The binder covers a surface of a Rhodobacterales DUF6950 domain-containing protein where helices and loops present several arginines among acidic and nonpolar side chains. All structures and binding changes described here are computational predictions, not observations.

Target sequence: MTIAPERRPDWRERLRTYVLSNLSVPFRPGQHDCALFVAGAVREMTGHDFGKGWRGKYRSIKAGEALAQERGYDDHEAIFSRHLDPVEPSFARVGDVAAVETEAGTALGIVQGEAVYVLHVGGMAIVPREQMTRAYRV

Starting binder, a helical minibinder of 77 residues: SPERAYRRFFRNMDKIIERAYRRLERLEKRGADSPEEMRRLRRYIIKLDDFLDKLLNLDPRTFERFMRRFAAAAAAR

Here is the predicted structure of the unmutated complex.
């Protein structure tokens, strides 16, 4: 089932402000992690909050994964992929959700031109867009 | 107001970019017999996004002056 929230007229300015305000915020599972960073970005662009009901409900990566399984999601990516249309990575646009494979597993990020912004345990990473393996239209 | 003109400019440019992405998706779904057209269109979109990002980095006075000169030139037509 696809939920296609519509971008606000000023989505680009809102996204830029959001990303900049979060560059220095440390990774904290259940408050500010790769999935919740992405959910916040989508909320700023559209008003729809995929992170609603997740914030404050877990305090570790492992607990977050367990909560996702309990709620019927295979992983944190499914929170987005179940509701957003897939798009080929080469056609992903600014603001789309991206999945990047890492040694620690799949990380989520936001497409920003030639890069994907990913909040991982070490903080915000800027990854070449060529590393994304899946993308979802916002 | 400058803020209203600023938001209108980006809204209009983002609609153009959205239409270009939809065209790319249609070409891809057809099993693109025009790979050069797809590469050209993608490159055009990337350049537009880069241009918009540069405009977002301008301070408000510089952006306002740029837009006033553009608007004045358009109004002379």
């Amino acid at each position: 089932m696809t939920i296609a929230p519509e971008r606000r007229p000023d989505w680009r300015e809102r996204l830029r402000t959001y990303v900049l305000s979060n560059l220095s915020v440390p990774f904290r599972p259940g408050q500010h992690d790769c999935a919740l960073f992405v959910a916040g970005a989508v909320r700023e662009m559209t008003g729809h909050d995929f992170g609603k009901g997740w914030r404050g409900k877990y305090r570790s990566i492992k607990a977050g994964e367990a909560l996702a399984q309990e709620r019927g999601y295979d992983d944190h990516e499914a929170i987005f992929s179940r509701h957003l249309d897939p798009v080929e990575p080469s056609f992903a646009r600014v603001g789309d959700v991206a999945a990047v494979e890492t040694e620690a597993g799949t990380a989520l990020g936001i497409v920003q031109g030639e890069a994907v912004y990913v909040l991982h345990v070490g903080g915000m990473a800027i990854v070449p867009r060529e590393q994304m393996t899946r993308a979802y239209r916002v | 107001s400058p803020e209203r003109a600023y938001r209108r400019f980006f809204r209009n440019m983002d609609k153009i970019i959205e239409r270009a992405y939809r065209r790319l998706e249609r070409l891809e779904k057809r099993g693109a017999d025009s790979p050069e057209e797809m590469r050209r269109l993608r490159r055009y979109i990337i350049k537009l996004d880069d241009f918009l990002d540069k405009l977002l980095n301008l301070d408000p006075r510089t952006f306002e002056r740029f837009m006033r000169r553009f608007a004045a030139a358009a109004a002379a037509r």

Target residues are always labelled as such; all others belong to the binder.

## Design 1

Phe10→Ser + Leu52→Ile alters a first-helix residue that grazes target Arg12 and a second-helix residue that rests against it. With these replacements, the binder is predicted to bind more loosely than the starting design, which is retained. No reliable binding pose emerges; reduced nonpolar cover for the arginine may contribute.

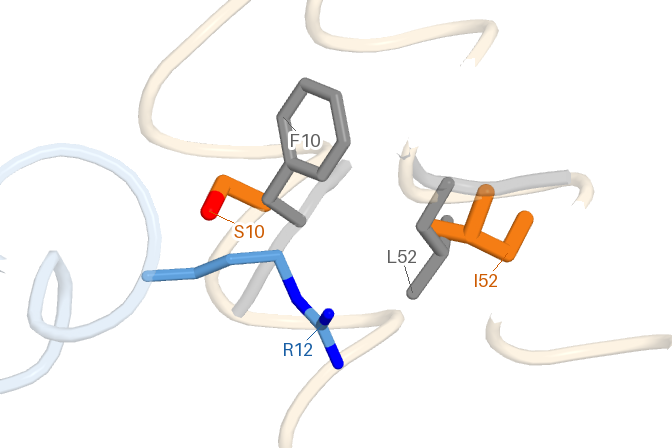
Phe10→Ser + Leu52→Ile overlaid on the earlier pose near target Arg12, with old side chains gray, new ones orange and target residues blue. In every panel, a dashed line is a polar contact in that particular model; a bond that most other predictions lack is treated as absent in the text.

## Design 2

Glu28→Ser + Ile46→Thr + Asp49→Glu + Asn57→Thr changes residues that respectively touch target Phe91 near target Glu88, graze target Glu114, contact target Arg12 and Val94, and hydrogen-bond to target Arg16. Predicted binding is superior to that of the start, and the replacements are carried forward.

The pose shifts. Ser28 removes a like-charge pairing with target Glu88, and the Thr46 replacement adds a hydrogen bond to target Glu114. Either may help, although Glu49 lacks the former salt bridge to target Arg12 and Thr57 merely rests against target Arg16.

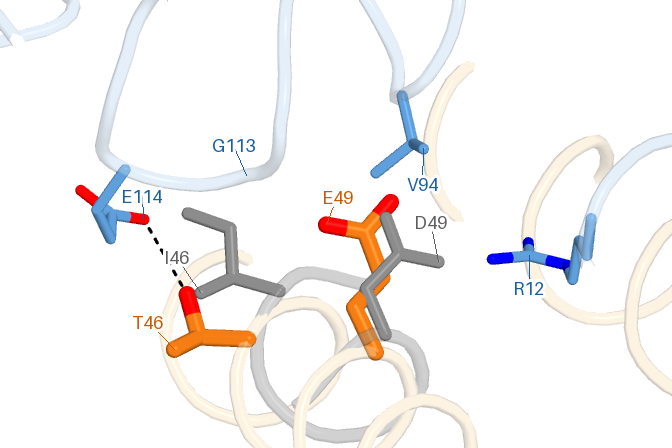
Asp49→Glu + Ile46→Thr beside target Arg12, Val94 and Glu114.

## Design 3

Tyr6→Lys + Tyr21→Phe replaces one tyrosine hydrogen-bonded to target Glu13 and another lying against target Phe91 and Arg93. The computed effect on binding is favorable, making this the best design so far. Lys6 forms a salt bridge with target Glu13, while Phe21 keeps both ring contacts without a hydroxyl. Charge pairing or easier burial of the ring could explain the gain.

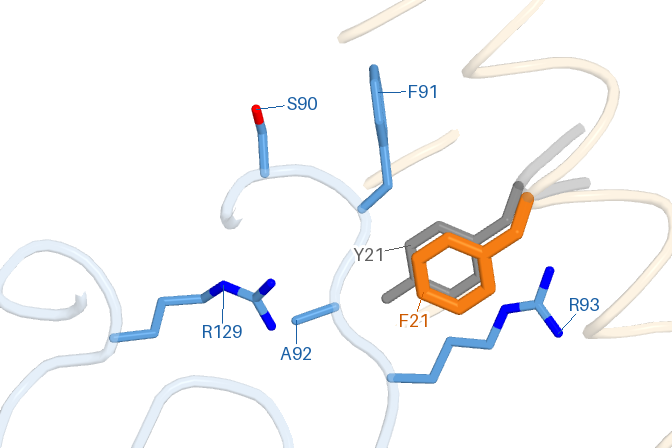
Tyr21→Phe beside target Phe91 and Arg93.

## Design 4

Asp14→Phe + Leu24→Met replaces an aspartate that hydrogen-bonds to target Trp11 and pairs with target Arg12, and a leucine touching target Phe91. Together they appear to disfavor binding in the model and are dropped. The binder adopts a different pose, with Phe14 against target Arg16, Val19, Leu20 and Tyr117. Losing the charged anchor may cost more than these new contacts return.

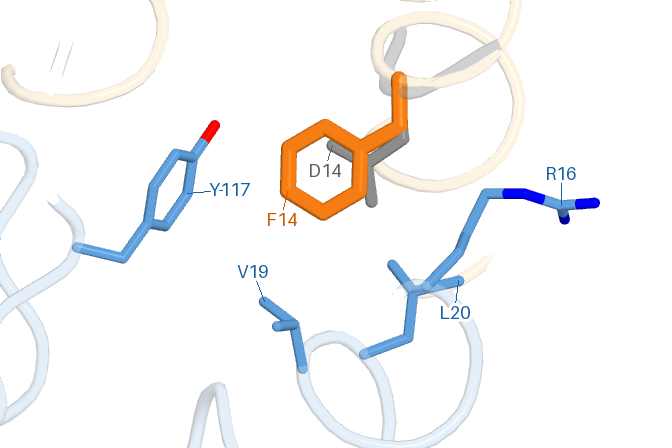
Asp14→Phe near target Arg16, Val19, Leu20 and Tyr117, with the old binder overlaid on the new pose.

## Design 5

Glu18→Asp + Asp50→Arg changes a residue that grazes target Arg93 and one without a persistent target contact. Predicted binding is essentially unchanged, so design 3 stays. Asp18 forms a salt bridge with target Arg93, but Glu49 and Leu52 lose their packing against target Val94 and Arg12, respectively. Gains and losses may cancel.

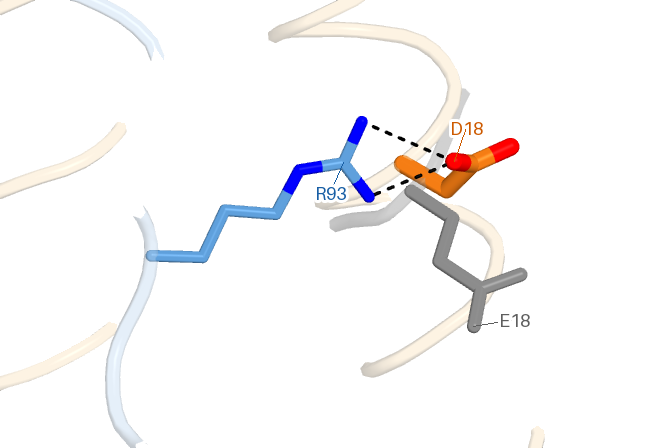
Glu18→Asp beside target Arg93.

## Design 6

Phe21→Met + Leu24→Phe changes two residues touching target Phe91, the first also meeting target Arg93. The variant is expected to bind more loosely than the best design so far. Phe24 retains target Phe91, but Met21 leaves it, contacting target Arg93 and Arg137. An aromatic ring may therefore serve better at position 21 than at 24.

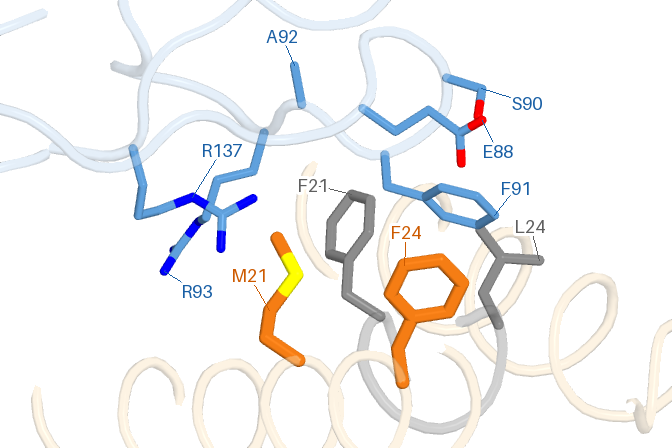
Phe21→Met + Leu24→Phe beside target Phe91, Arg93 and Arg137.

## Design 7

Glu25→Pro + Glu49→Asn replaces a glutamate touching target Phe91 and another that, in design 3, pairs with target Arg12 and touches target Val94. Predicted binding is far inferior to that design's. The binder cannot be placed reliably; proline probably disrupts the first helix, and both replacements remove negative charge facing an arginine-rich surface.

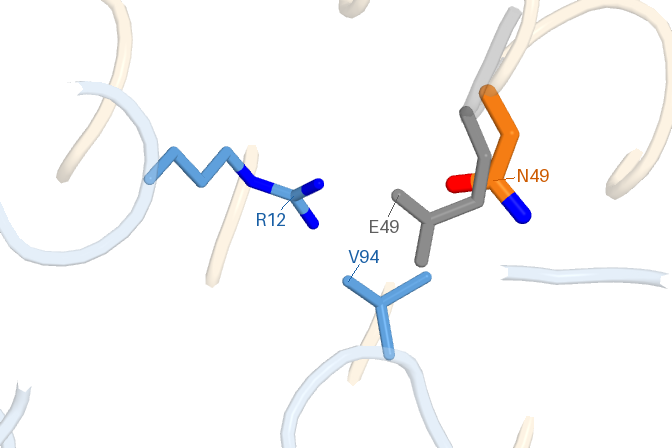
Glu49→Asn overlaid on the earlier pose near target Arg12 and Val94.

## Design 8

Glu18→Asp + Pro35→Ala shortens the side chain grazing target Arg93 and replaces a second-helix proline with no persistent target contact. The prediction is favorable, and both are carried forward. Asp18 again pairs with target Arg93, now without the packing losses of design 5. That bridge plausibly helps, but Ala35, though it makes no lasting contact, could act through the fold.

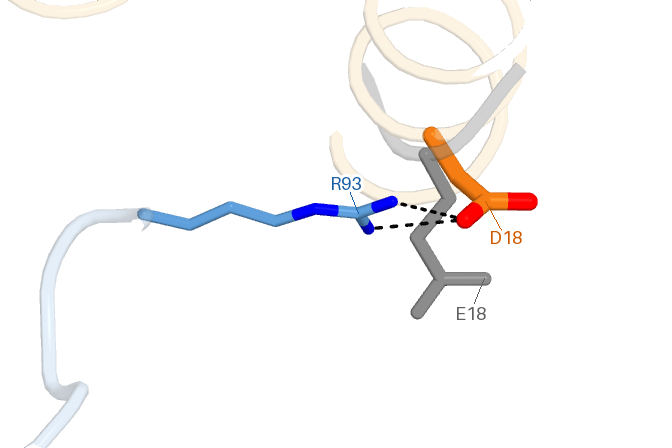
Glu18→Asp beside target Arg93.

## Design 9

Asp53→Val + Leu56→Phe + Thr57→Asp changes the surroundings of target Arg16, which pairs with Asp53 and touches the other two; Leu56 also meets target Arg12 and Glu13. Together they are predicted to favor binding, giving the best design so far.

Asp57 takes over the salt bridge, Val53 fits against target Arg16, Val94 and Gln112, and Phe56 offers a broader face to the leucine's partners. Glu49 and Asp50 gain hydrogen bonds to the backbones of target Val94 and Glu114, respectively. Moving the charge one helical turn may preserve arginine pairing while making room for nonpolar packing.

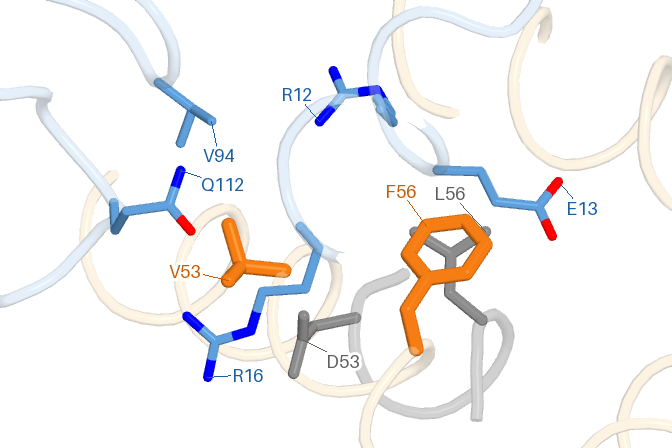
Leu56→Phe + Asp53→Val beside target Arg12, Glu13, Arg16, Val94 and Gln112.

## Design 10

Arg22→Asp + Asp50→Arg reverses the charges of a residue without persistent target contact and of one bonded to the target Glu114 backbone. The variant is predicted to bind far more loosely than design 9. No dependable pose results. Arg50 is tolerated in design 5, before that hydrogen bond appears, so its cost may depend on context, or Asp22 may be responsible.

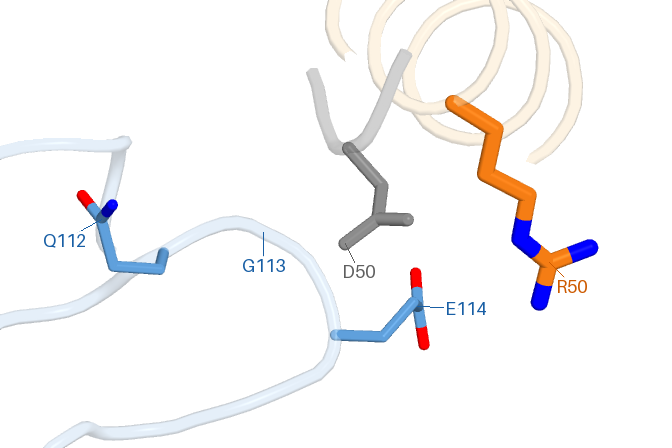
Asp50→Arg beside target Gln112, Gly113 and Glu114.

## Design 11

Phe21→Tyr + Phe56→Leu + Asp57→Thr restores earlier residues at the ring touching target Phe91 and Arg93 and at the pair holding target Arg16. Modelled binding is far inferior to that of the best design so far. The pose shifts, Tyr21 loses target Phe91, and the salt bridges from positions 6, 18 and 57 disappear. The replaced residues may jointly keep both helices aligned on the target.

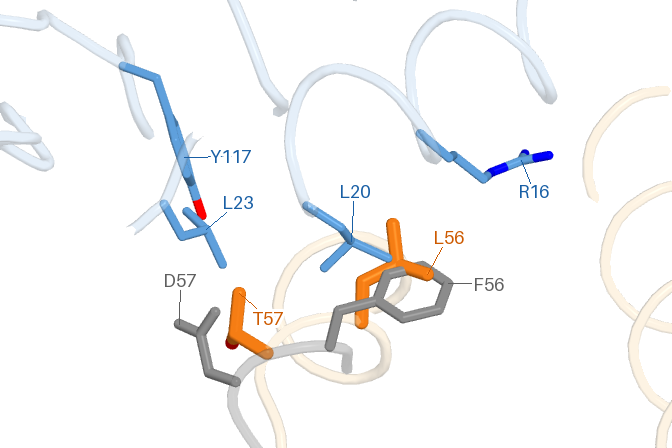
Phe56→Leu + Asp57→Thr near target Arg16, Leu20, Leu23 and Tyr117, with the old binder overlaid on the new pose.

## Design 12

Glu49→Asp + Asp50→Arg + Phe56→Leu + Asp57→Thr alters the acids bonded to the backbones of target Val94 and Glu114, plus the pair holding target Arg16. The computed effect is strongly unfavorable, and design 9 stays. No trustworthy pose is found, perhaps because several second-helix anchors change at once.

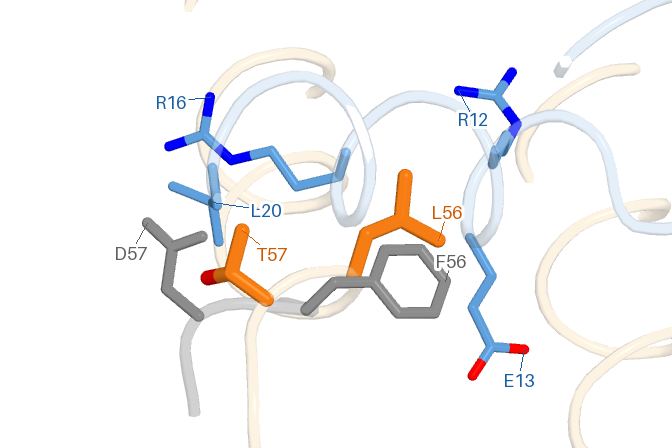
Phe56→Leu + Asp57→Thr overlaid on the earlier pose near target Arg12, Glu13 and Arg16.

## Design 13

Arg11→Gln + Asp14→Ser neutralizes an arginine now without persistent target contact and the aspartate paired with target Arg12. Together they are predicted to strongly disfavor binding and are dropped. Placement becomes uncertain. As in design 4, losing the Asp14 salt bridge is a plausible cause, though neither design isolates it.

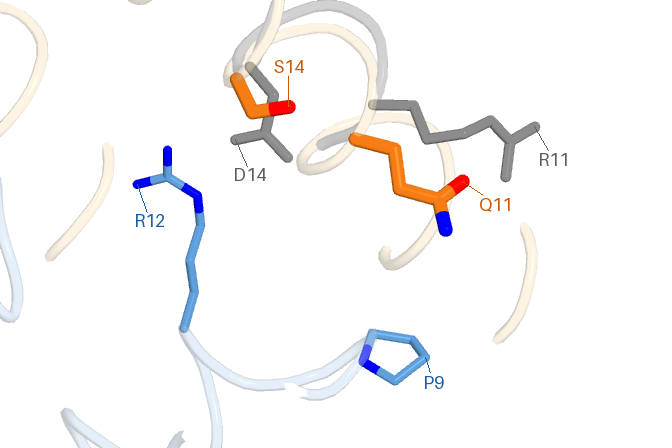
Asp14→Ser + Arg11→Gln overlaid on the earlier pose near target Pro9 and Arg12.

## Design 14

Ala20→Leu + Phe66→Tyr enlarges residues in the first and third helices, neither in persistent contact with the target. Predicted binding is greatly weakened relative to the best design so far. The new residues make no lasting contact either, so the interface offers no explanation; the binder's own packing may suffer.

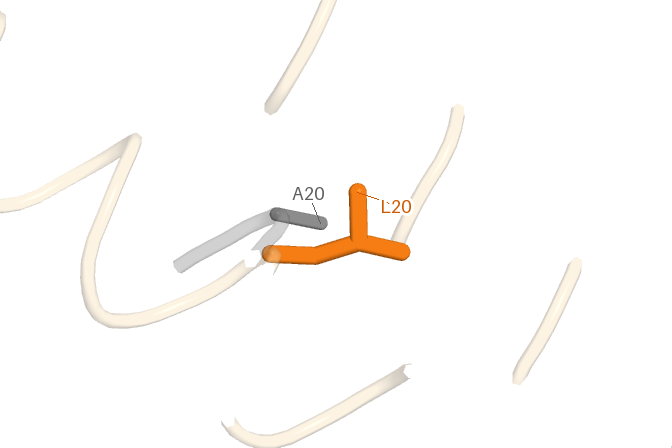
Ala20→Leu, with no target residue close enough to draw.

## Design 15

Asp50→Lys + Leu52→Gln replaces the aspartate bonded to the target Glu114 backbone and a leucine grazing target Arg12. The variant is expected to bind far more loosely than design 9. It has no reliable pose. Lysine's side chain cannot accept the hydrogen bond, and polar glutamine may disturb packing between the binder's helices.

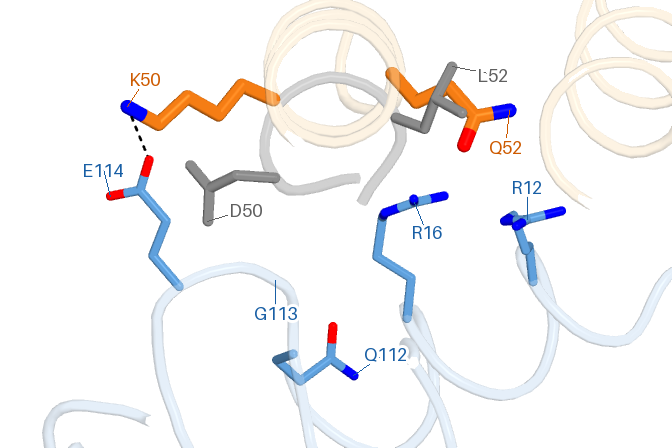
Asp50→Lys + Leu52→Gln near target Arg12, Arg16 and Glu114.

## Design 16

Lys6→Arg + Leu24→Phe + Asp50→Glu + Asp57→Glu enlarges the partners of target Glu13, Phe91, Glu114 and Arg16, respectively. Predicted binding is far inferior to that of the best design so far. The pose is unresolved although every charge is preserved, suggesting that size or shape matters at one or more of these positions.

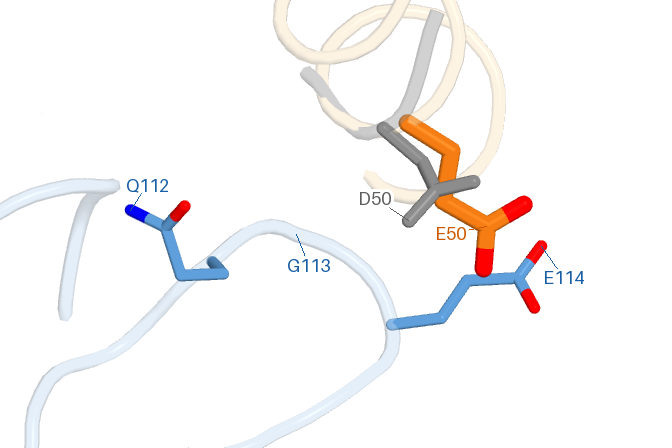
Asp50→Glu overlaid on the earlier pose near target Gln112, Gly113 and Glu114.

## Design 17

Phe10→Leu + Ile17→Met + Val53→Leu changes residues that respectively rest on target Arg12, graze it, and sit against target Arg16, Val94 and Gln112. The computed effect is strongly unfavorable, and the replacements are dropped. No dependable pose remains, which suggests that nonpolar character cannot substitute for fit.

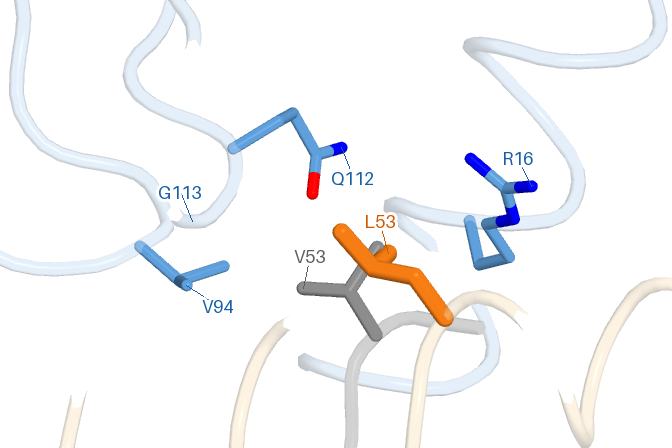
Val53→Leu beside target Arg16, Val94 and Gln112.

## What the target favors

Design 9 is the best overall, with far better predicted binding than the start. It accumulates the replacements of designs 2, 3, 8 and 9.

Final binder: SPERAKRRFFRNMDKIIDRAFRRLERLSKRGADSAEEMRRLRRYITKLEDFLVKLFDLDPRTFERFMRRFAAAAAAR

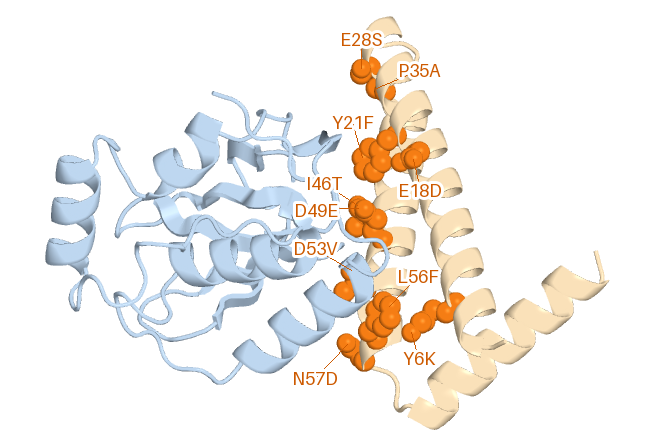
The final complex, with the target pale blue, the binder pale orange and side chains that differ from the start as orange spheres.

The predictions favor giving the central target arginines both an acidic partner and a nonpolar neighbor: Asp14 and Phe10 for target Arg12, Asp18 and Phe21 for target Arg93, and Asp57 with Val53 and Phe56 for target Arg16. Phe21 and Leu24 cover target Phe91, Lys6 complements target Glu13, and Glu49 and Asp50 hydrogen-bond to the target backbone.

Because replacements always come in groups, these individual roles remain inferences. The predictions argue against removing the anchoring acids, enlarging Leu24, placing proline within the first helix, or assuming that similar side chains and positions outside the interface can be changed freely.